The starting design is an 81-residue minibinder that sits against an AsnC family protein from Jannaschia, touching it mainly through loops, with support from its first helix and its strands.

Target sequence: MNCVFVQIRCKPATAYKVAEAIALREIHSELYSTSGEYDLLVKLYIPKDKDVGLYINDNLLDIEGIERTLTTLTFRTF

Starting binder: SRLSKAEAREAIKRAFRKKGLDPSRYAYPPYGDEIYVYSRSDPDEEIDLTEADFGDLAAPFELLSDEEKEDGVSVLIVRLR

Backbone model:
């Protein structure tokens, strides 16, 4: 499986609600609130033979309150 | 009588509980008719479930092991029938 990070910017006053919706799906390895331009950081493991963009679209982007996302693919762990 | 993905996820969580494992330690991402079960914080942890752990509910499931060894993430694939 490949490790993928998704940074999520939420609409004002929605970060807690978005985080709860993600947590209830039980798909994430790690989920944090963060400072800066984005409000949440999600760590996912995705099978190498699956489309990362489609998975994120189908399992995260339908959550109300998400304003913007940034997906970071990783290639190896040191 | 085919299970939904949500019902399958709950059956997997019951199997963990029966085995004395905490279901909250694992993730249950869906991909088509499959659920890829892995450990949230220890990617090398083997998923300690077998068909016997599902008891009478095993019939709607097929358990598949993941062969992705170079990434170090252990996965149990649960296929819905």
């Amino acid at each position: 499986m490949n490790c993928v990070f998704v940074q999520i910017r939420c609409k004002p006053a929605t970060a807690y609600k978005v985080a709860e919706a993600i947590a209830l799906r039980e798909i994430h390895s790690e989920l944090y609130s963060t400072s800066g331009e984005y409000d949440l950081l999600v760590k996912l493991y995705i099978p190498k033979d699956k489309d990362v963009g489609l998975y994120i679209n189908d399992n995260l982007l339908d959550i109300e309150g998400i304003e913007r996302t940034l997906t970071t693919l990783t290639f190896r762990t040191f | 009588s085919r299970l939904s993905k949500a019902e399958a996820r709950e059956a997997i969580k019951r199997a963990f509980r029966k085995k004395g494992l905490d279901p909250s330690r694992y993730a249950y991402p869906p991909y088509g008719d499959e659920i890829y079960v892995y450990s949230r914080s220890d990617p090398d942890e083997e998923i300690d479930l077998t068909e016997a752990d599902f008891g009478d509910l095993a019939a709607p499931f097929e358990l598949l092991s993941d062969e992705e060894k170079e990434d170090g993430v252990s996965v149990l694939i649960v296929r819905l029938r």

Every structure and outcome here is a computed view of the interface, and none is measured in a lab.

Binder Arg9 and Lys13 form salt bridges with target Glu26, while binder Ala27, Tyr28, Pro29, Tyr38 and Arg40 line the target stretch from Glu26 to Ser29. Binder Tyr31 rests among target Ile46, Pro47, Lys50 and Tyr55, and binder Val73 and Val75 meet target Met1. Each mutant adds binder substitutions to the baseline, the best design so far.

Y28F+R40Y changes Tyr28, whose backbone pairs with that of target Glu26, and Arg40, which hydrogen-bonds to target His28 and Ser29. In the prediction, this renders the binder far less sticky toward the target. No reliable pose emerges, so the loss of arginine's bonds is only a possible cause.

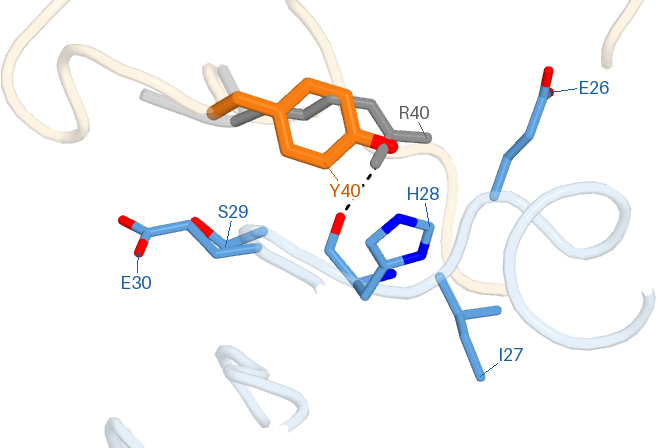
R40Y beside target Glu26 to Glu30, with the old side chain gray, the new one orange and target residues blue. Here and below, any dashes link polar atoms that lie close in one sampled model; the text counts only contacts that most of the models share.

A27S+Y31F alters Ala27, which touches target Ile27, and Tyr31, which lies against target Ile46, Pro47, Lys50 and Tyr55. As modelled, the mutant looks like a better binder than the baseline, and both substitutions carry forward. Ser27 hydrogen-bonds to the backbone of target Glu26, Ile27 and His28, while Phe31 keeps tyrosine's partners. A small hydroxyl plausibly suits exposed backbone, and a plain ring the largely nonpolar patch.

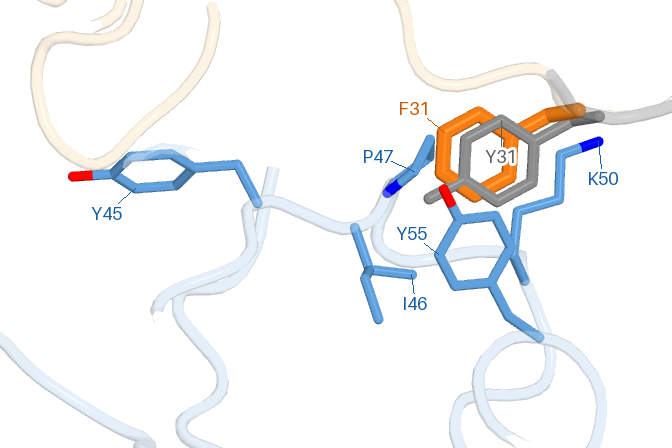
Y31F among target Tyr45, Ile46, Pro47, Lys50 and Tyr55.

R9H+S27N replaces Arg9, salt-bridged to target Glu26, and Ser27, bonded to the nearby target backbone. Judged against the baseline, the predicted hold is far looser. His9 offers only a hydrogen bond to target Glu26, and Asn27 keeps only the backbone bond to target His28. Both losses may contribute.

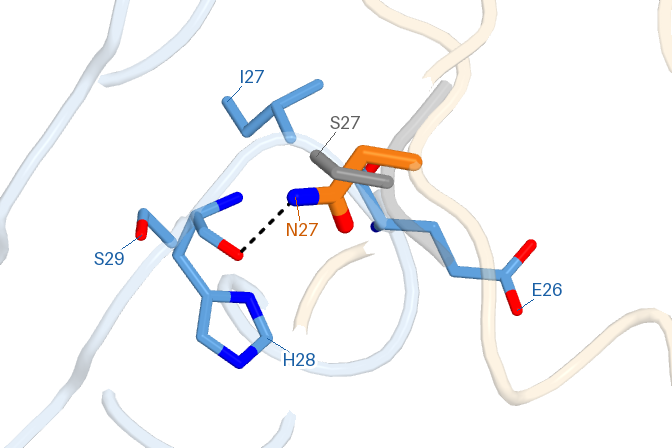
S27N beside target Glu26, Ile27, His28 and Ser29.

P30Q+F31W changes Pro30, which only grazes the target, and Phe31, seated on the patch around target Pro47. Per the model, this probably lowers affinity sharply. Trp31 retains target Lys50 and Tyr55 but loses Ile46 and Pro47, suggesting that the larger ring fits poorly. Gln30 stays peripheral.

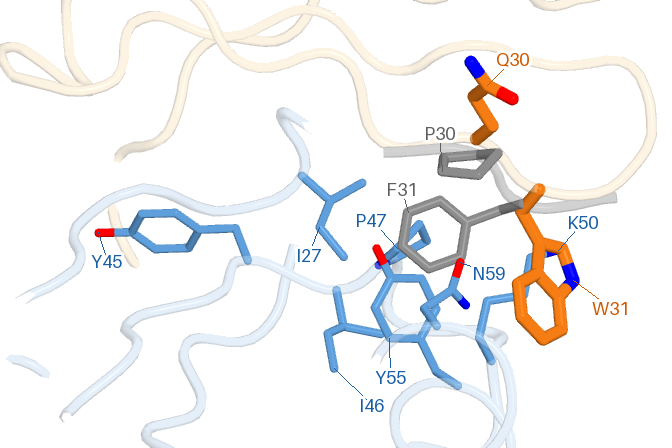
P30Q+F31W with target Ile46, Pro47, Lys50, Tyr55 and Asn59.

Y28Q+R40H replaces Tyr28, which lies along target Glu26, and Arg40, which contacts target His28 and Ser29. The computed binder becomes much less sticky. Gln28 preserves the backbone pairing and His40 bonds to the target backbone, but both positions lose their packing, which hydrogen bonds alone may not replace.

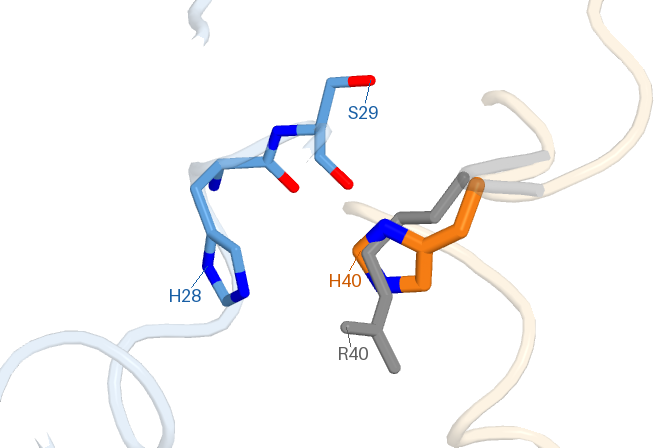
R40H beside target His28 and Ser29.

Y38F+D71Y changes Tyr38, which touches target Tyr45 and bonds to the Ser29 backbone, and Asp71, which hardly reaches the target's N-terminus. The mutant looks like a better binder in the prediction and becomes the baseline. Phe38 sits against target His28, Ser29 and Tyr45. Tyr71 spreads across target Met1, Asn2, Cys3, Tyr45, Arg76 and Thr77 and hydrogen-bonds to Thr74. Filling that site is a likely benefit, though the two substitutions are not tested separately.

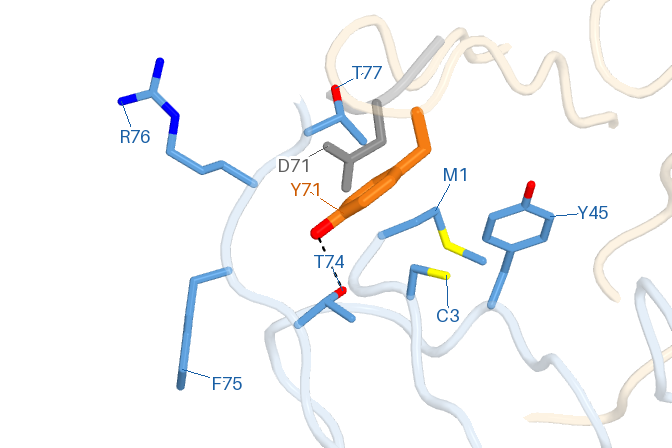
D71Y among target Met1, Cys3, Tyr45 and Thr74 to Thr77.

R9I+Y71E replaces Arg9, paired with target Glu26, and Tyr71, which spans the target's two chain ends. Against the baseline, the modelled hold is far looser. Neither new residue keeps a stable contact, probably because isoleucine cannot form a salt bridge and glutamate lacks a ring's broad surface.

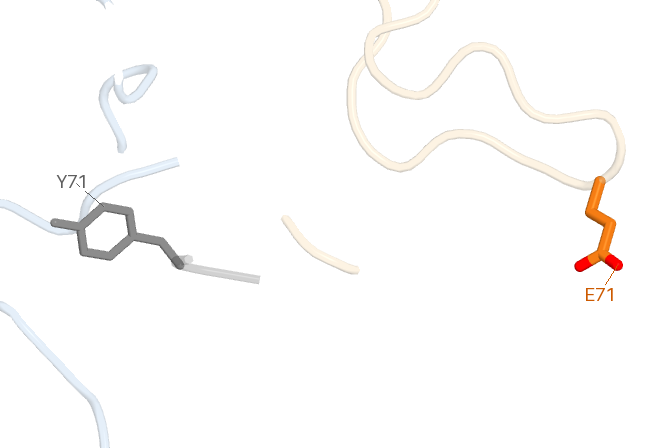
Y71E, with the old binder laid onto the new pose and no target residue near enough to draw.

F31Y+Y71G alters Phe31, on the target's Pro47 patch, and Tyr71, at the target's chain ends. Per the model, affinity probably falls. Tyr31 keeps the packing and adds a bond to the backbone of target Tyr45, while Gly71 makes only a backbone bond with target Met1. These bonds seem not to repay the missing ring.

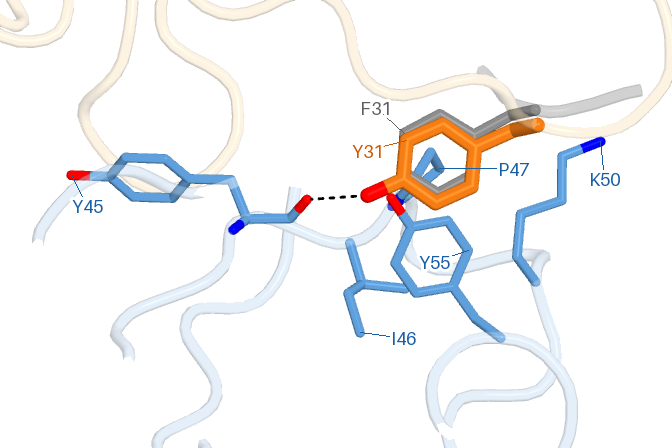
F31Y among target Tyr45, Ile46, Pro47, Lys50 and Tyr55.

F38Y+E68K changes Phe38, against target His28, Ser29 and Tyr45, and Glu68, which touches target Met1 and bonds to its backbone. In the prediction, this leaves the binder less sticky. Tyr38 regains its bond to target Ser29 but leaves His28, and Lys68 has no lasting contact. A positive charge may be unwelcome near the target's N-terminus.

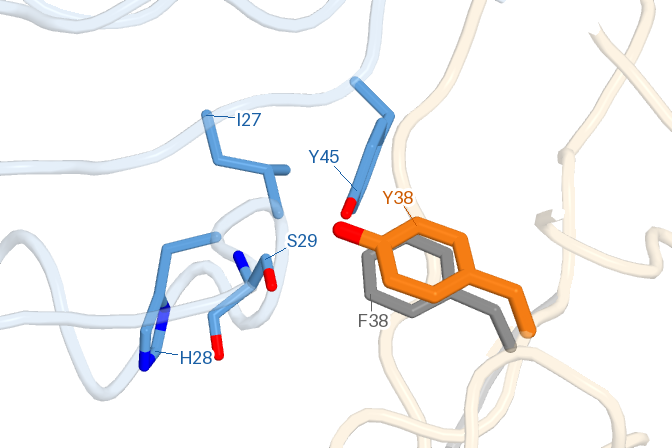
F38Y beside target Ile27, His28, Ser29 and Tyr45.

R9E+P29V replaces Arg9, the partner of target Glu26, and Pro29, which rests on target Ile27. The modelled mutant looks like a far worse binder than the baseline. Its placement is too uncertain to assign contacts, though repulsion from target Glu26 and a less rigid binder loop are both plausible.

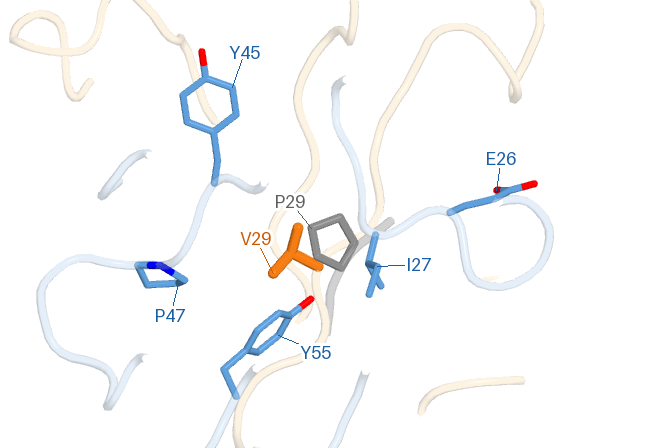
P29V with target Glu26, Ile27, Tyr45, Pro47 and Tyr55.

S27K+P30K puts lysines in place of Ser27, bonded to the backbone of target Glu26 and His28, and the peripheral Pro30. Relative to the baseline, the expected hold is far looser. The model settles on no trustworthy arrangement. Lysine may simply be too long for serine's position.

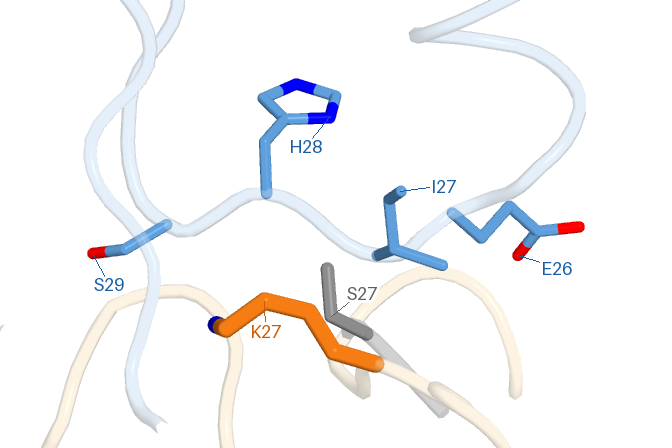
S27K beside target Glu26, Ile27, His28 and Ser29.

F38L+R40Y changes Phe38 and Arg40, which together cover target His28 and Ser29. Per the model, this probably cuts affinity greatly. Leu38 touches target Met1 instead, Tyr40 meets target Ser29 and Tyr45, and binder Ser27 loses its hydrogen bonds. The binder appears to slip away from target His28.

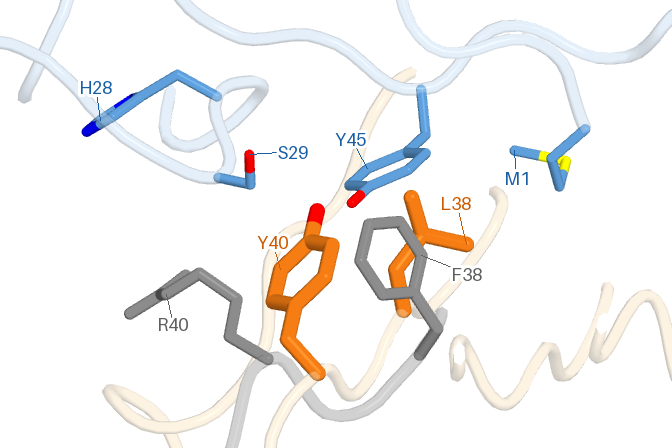
F38L+R40Y with target Met1, His28, Ser29 and Tyr45, the old binder laid onto the new pose.

Y36V+R40N shortens Tyr36, which lies on target Met1 and Pro47, and Arg40, on target His28 and Ser29. As computed, the pair renders the binder far less sticky. Both new side chains only brush those partners, presumably for lack of reach, and binder Ser27 loses its bond to target Glu26.

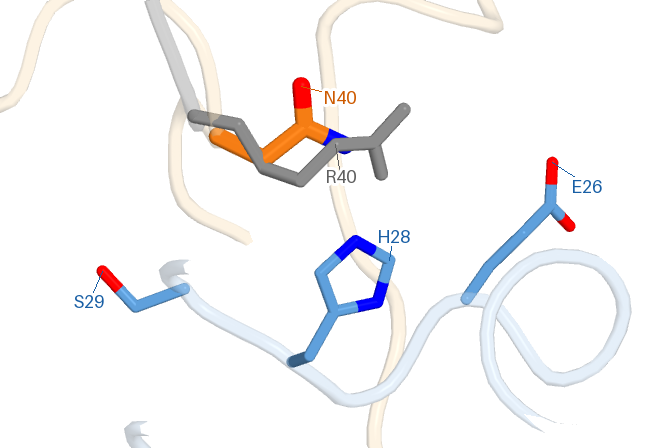
R40N beside target Glu26, His28 and Ser29.

E68D+E70Q alters Glu68, at target Met1, and Glu70, which touches target Arg76 and bonds through its own backbone to target Thr77. In the model, the mutant looks like neither a better nor a worse binder, and the baseline stays. Asp68 keeps glutamate's contacts, and Gln70 keeps the backbone bond while losing target Arg76, which suggests that this packing is dispensable.

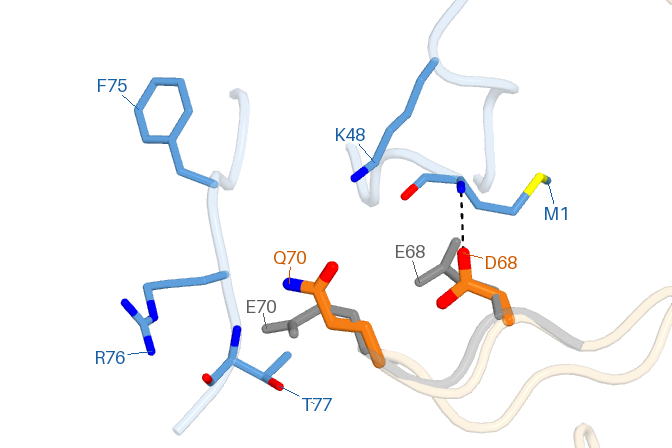
E68D+E70Q with target Met1, Lys48, Phe75, Arg76 and Thr77.

P43A+E68K replaces Pro43, which has no persistent target contact, and Glu68, bonded to target Met1. Judged against the baseline, the predicted hold is far looser. Neither new residue engages the target, binder Ser27 loses its bonds, and binder Glu10 nears the like-charged target Glu26. The drop exceeds that of F38Y+E68K, so proline may help shape its loop, but direct contacts do not explain the difference.

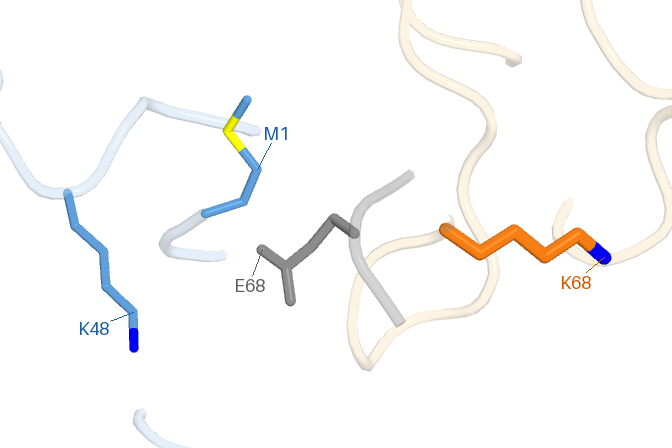
E68K near target Met1 and Lys48.

S27I+E70K changes Ser27, bonded to target Glu26 and His28, and Glu70, beside target Arg76 and Thr77. Per the model, affinity probably drops steeply. The isoleucine touches target Glu26 to His28 without hydrogen bonding, and Lys70 disengages. The missing hydroxyl and repulsion from target Arg76 could each matter.

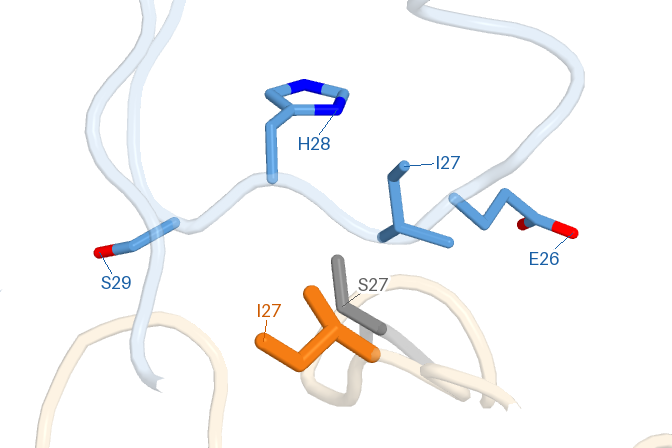
S27I beside target Glu26, Ile27, His28 and Ser29.

Y28N+R40E replaces Tyr28, along target Glu26, and Arg40, over target His28 and Ser29. In the prediction, this makes the binder far less sticky. There is no dependable pose to interpret, although an added acid near target Glu26 could be unfavorable.

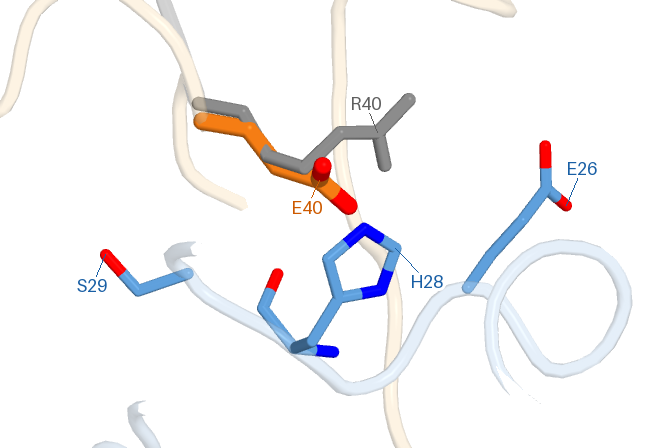
R40E with target Glu26, His28 and Ser29, the mutant laid onto the earlier design's pose.

P29N+E70R alters Pro29, on target Ile27, and Glu70, at target Arg76 and Thr77. As modelled, the mutant looks like a much worse binder than the baseline. Asn29 keeps target Ile27 and bonds to the Tyr45 backbone, but Arg70 merely skims target Lys48, and binder Ser27 loses its bond to target Glu26. A loosened loop, the charge reversal or both may be responsible.

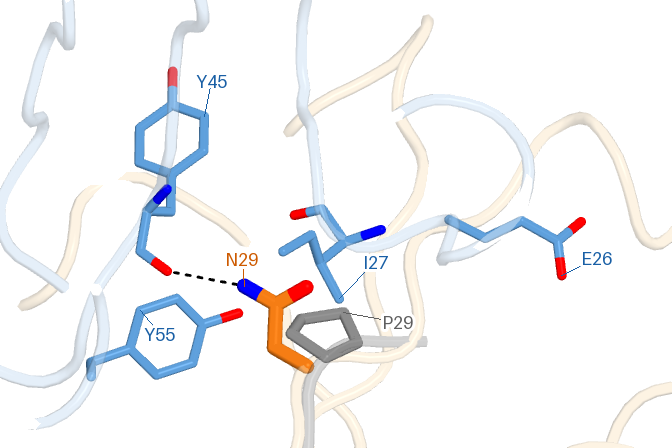
P29N with target Glu26, Ile27, Tyr45 and Tyr55.

F31M+Y71Q replaces the rings of Phe31, on the target's Pro47 patch, and Tyr71, across the target's chain ends. Against the baseline, the computed hold is looser. Met31 loses target Ile46, and Gln71 reaches only target Asn2 and Cys3. Flexible side chains apparently cover these surfaces less fully than the rings they replace.

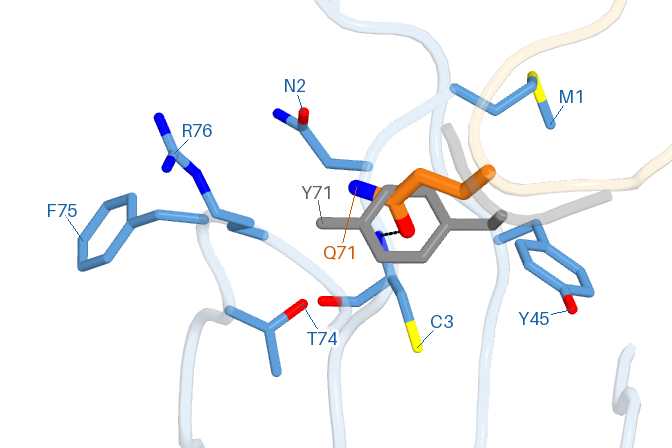
Y71Q among target Met1 to Cys3, Tyr45 and Thr74 to Arg76.

The best design overall carries A27S+Y31F+Y38F+D71Y and is predicted to bind far better than the starting design, with a confidently modelled interface.

Final binder: SRLSKAEAREAIKRAFRKKGLDPSRYSYPPFGDEIYVFSRSDPDEEIDLTEADFGDLAAPFELLSDEEKEYGVSVLIVRLR

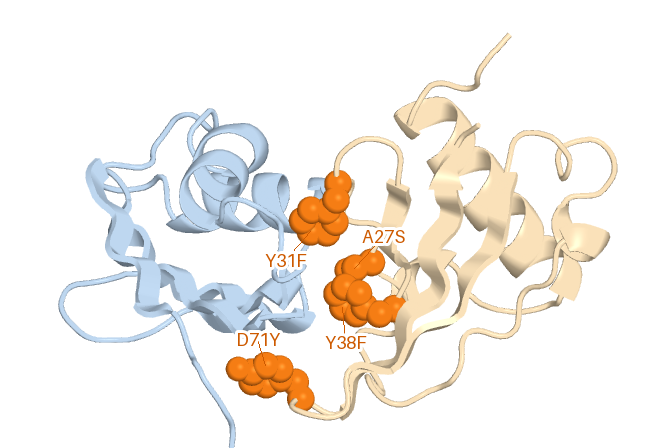
The final complex, with the target pale blue, the binder pale orange and side chains that differ from the start as orange spheres.

The predictions favor a binder that combines polar contacts along target Glu26 to Ser29 with aromatic packing nearby. Because substitutions come in pairs, the preference at each position is an inference. On the polar side, the favored binder has Arg9 and Lys13 opposite target Glu26, a small hydroxyl at position 27 for the target backbone, and a long arginine at 40 over target His28 and Ser29. For packing, it has phenylalanine at 31 on the target's Pro47 patch, phenylalanine at 38 against target His28, Ser29 and Tyr45, and tyrosine at 71 across the target's chain ends. Binder Tyr28, Pro29 and Tyr36 are best retained, while position 68 accepts either acid and 70 tolerates glutamine.

The predictions disfavor larger side chains at binder position 27, tryptophan at 31, loss of the rings at 31, 36, 38 or 71, replacement of Arg9 or Arg40, and positive charge at 68 or 70.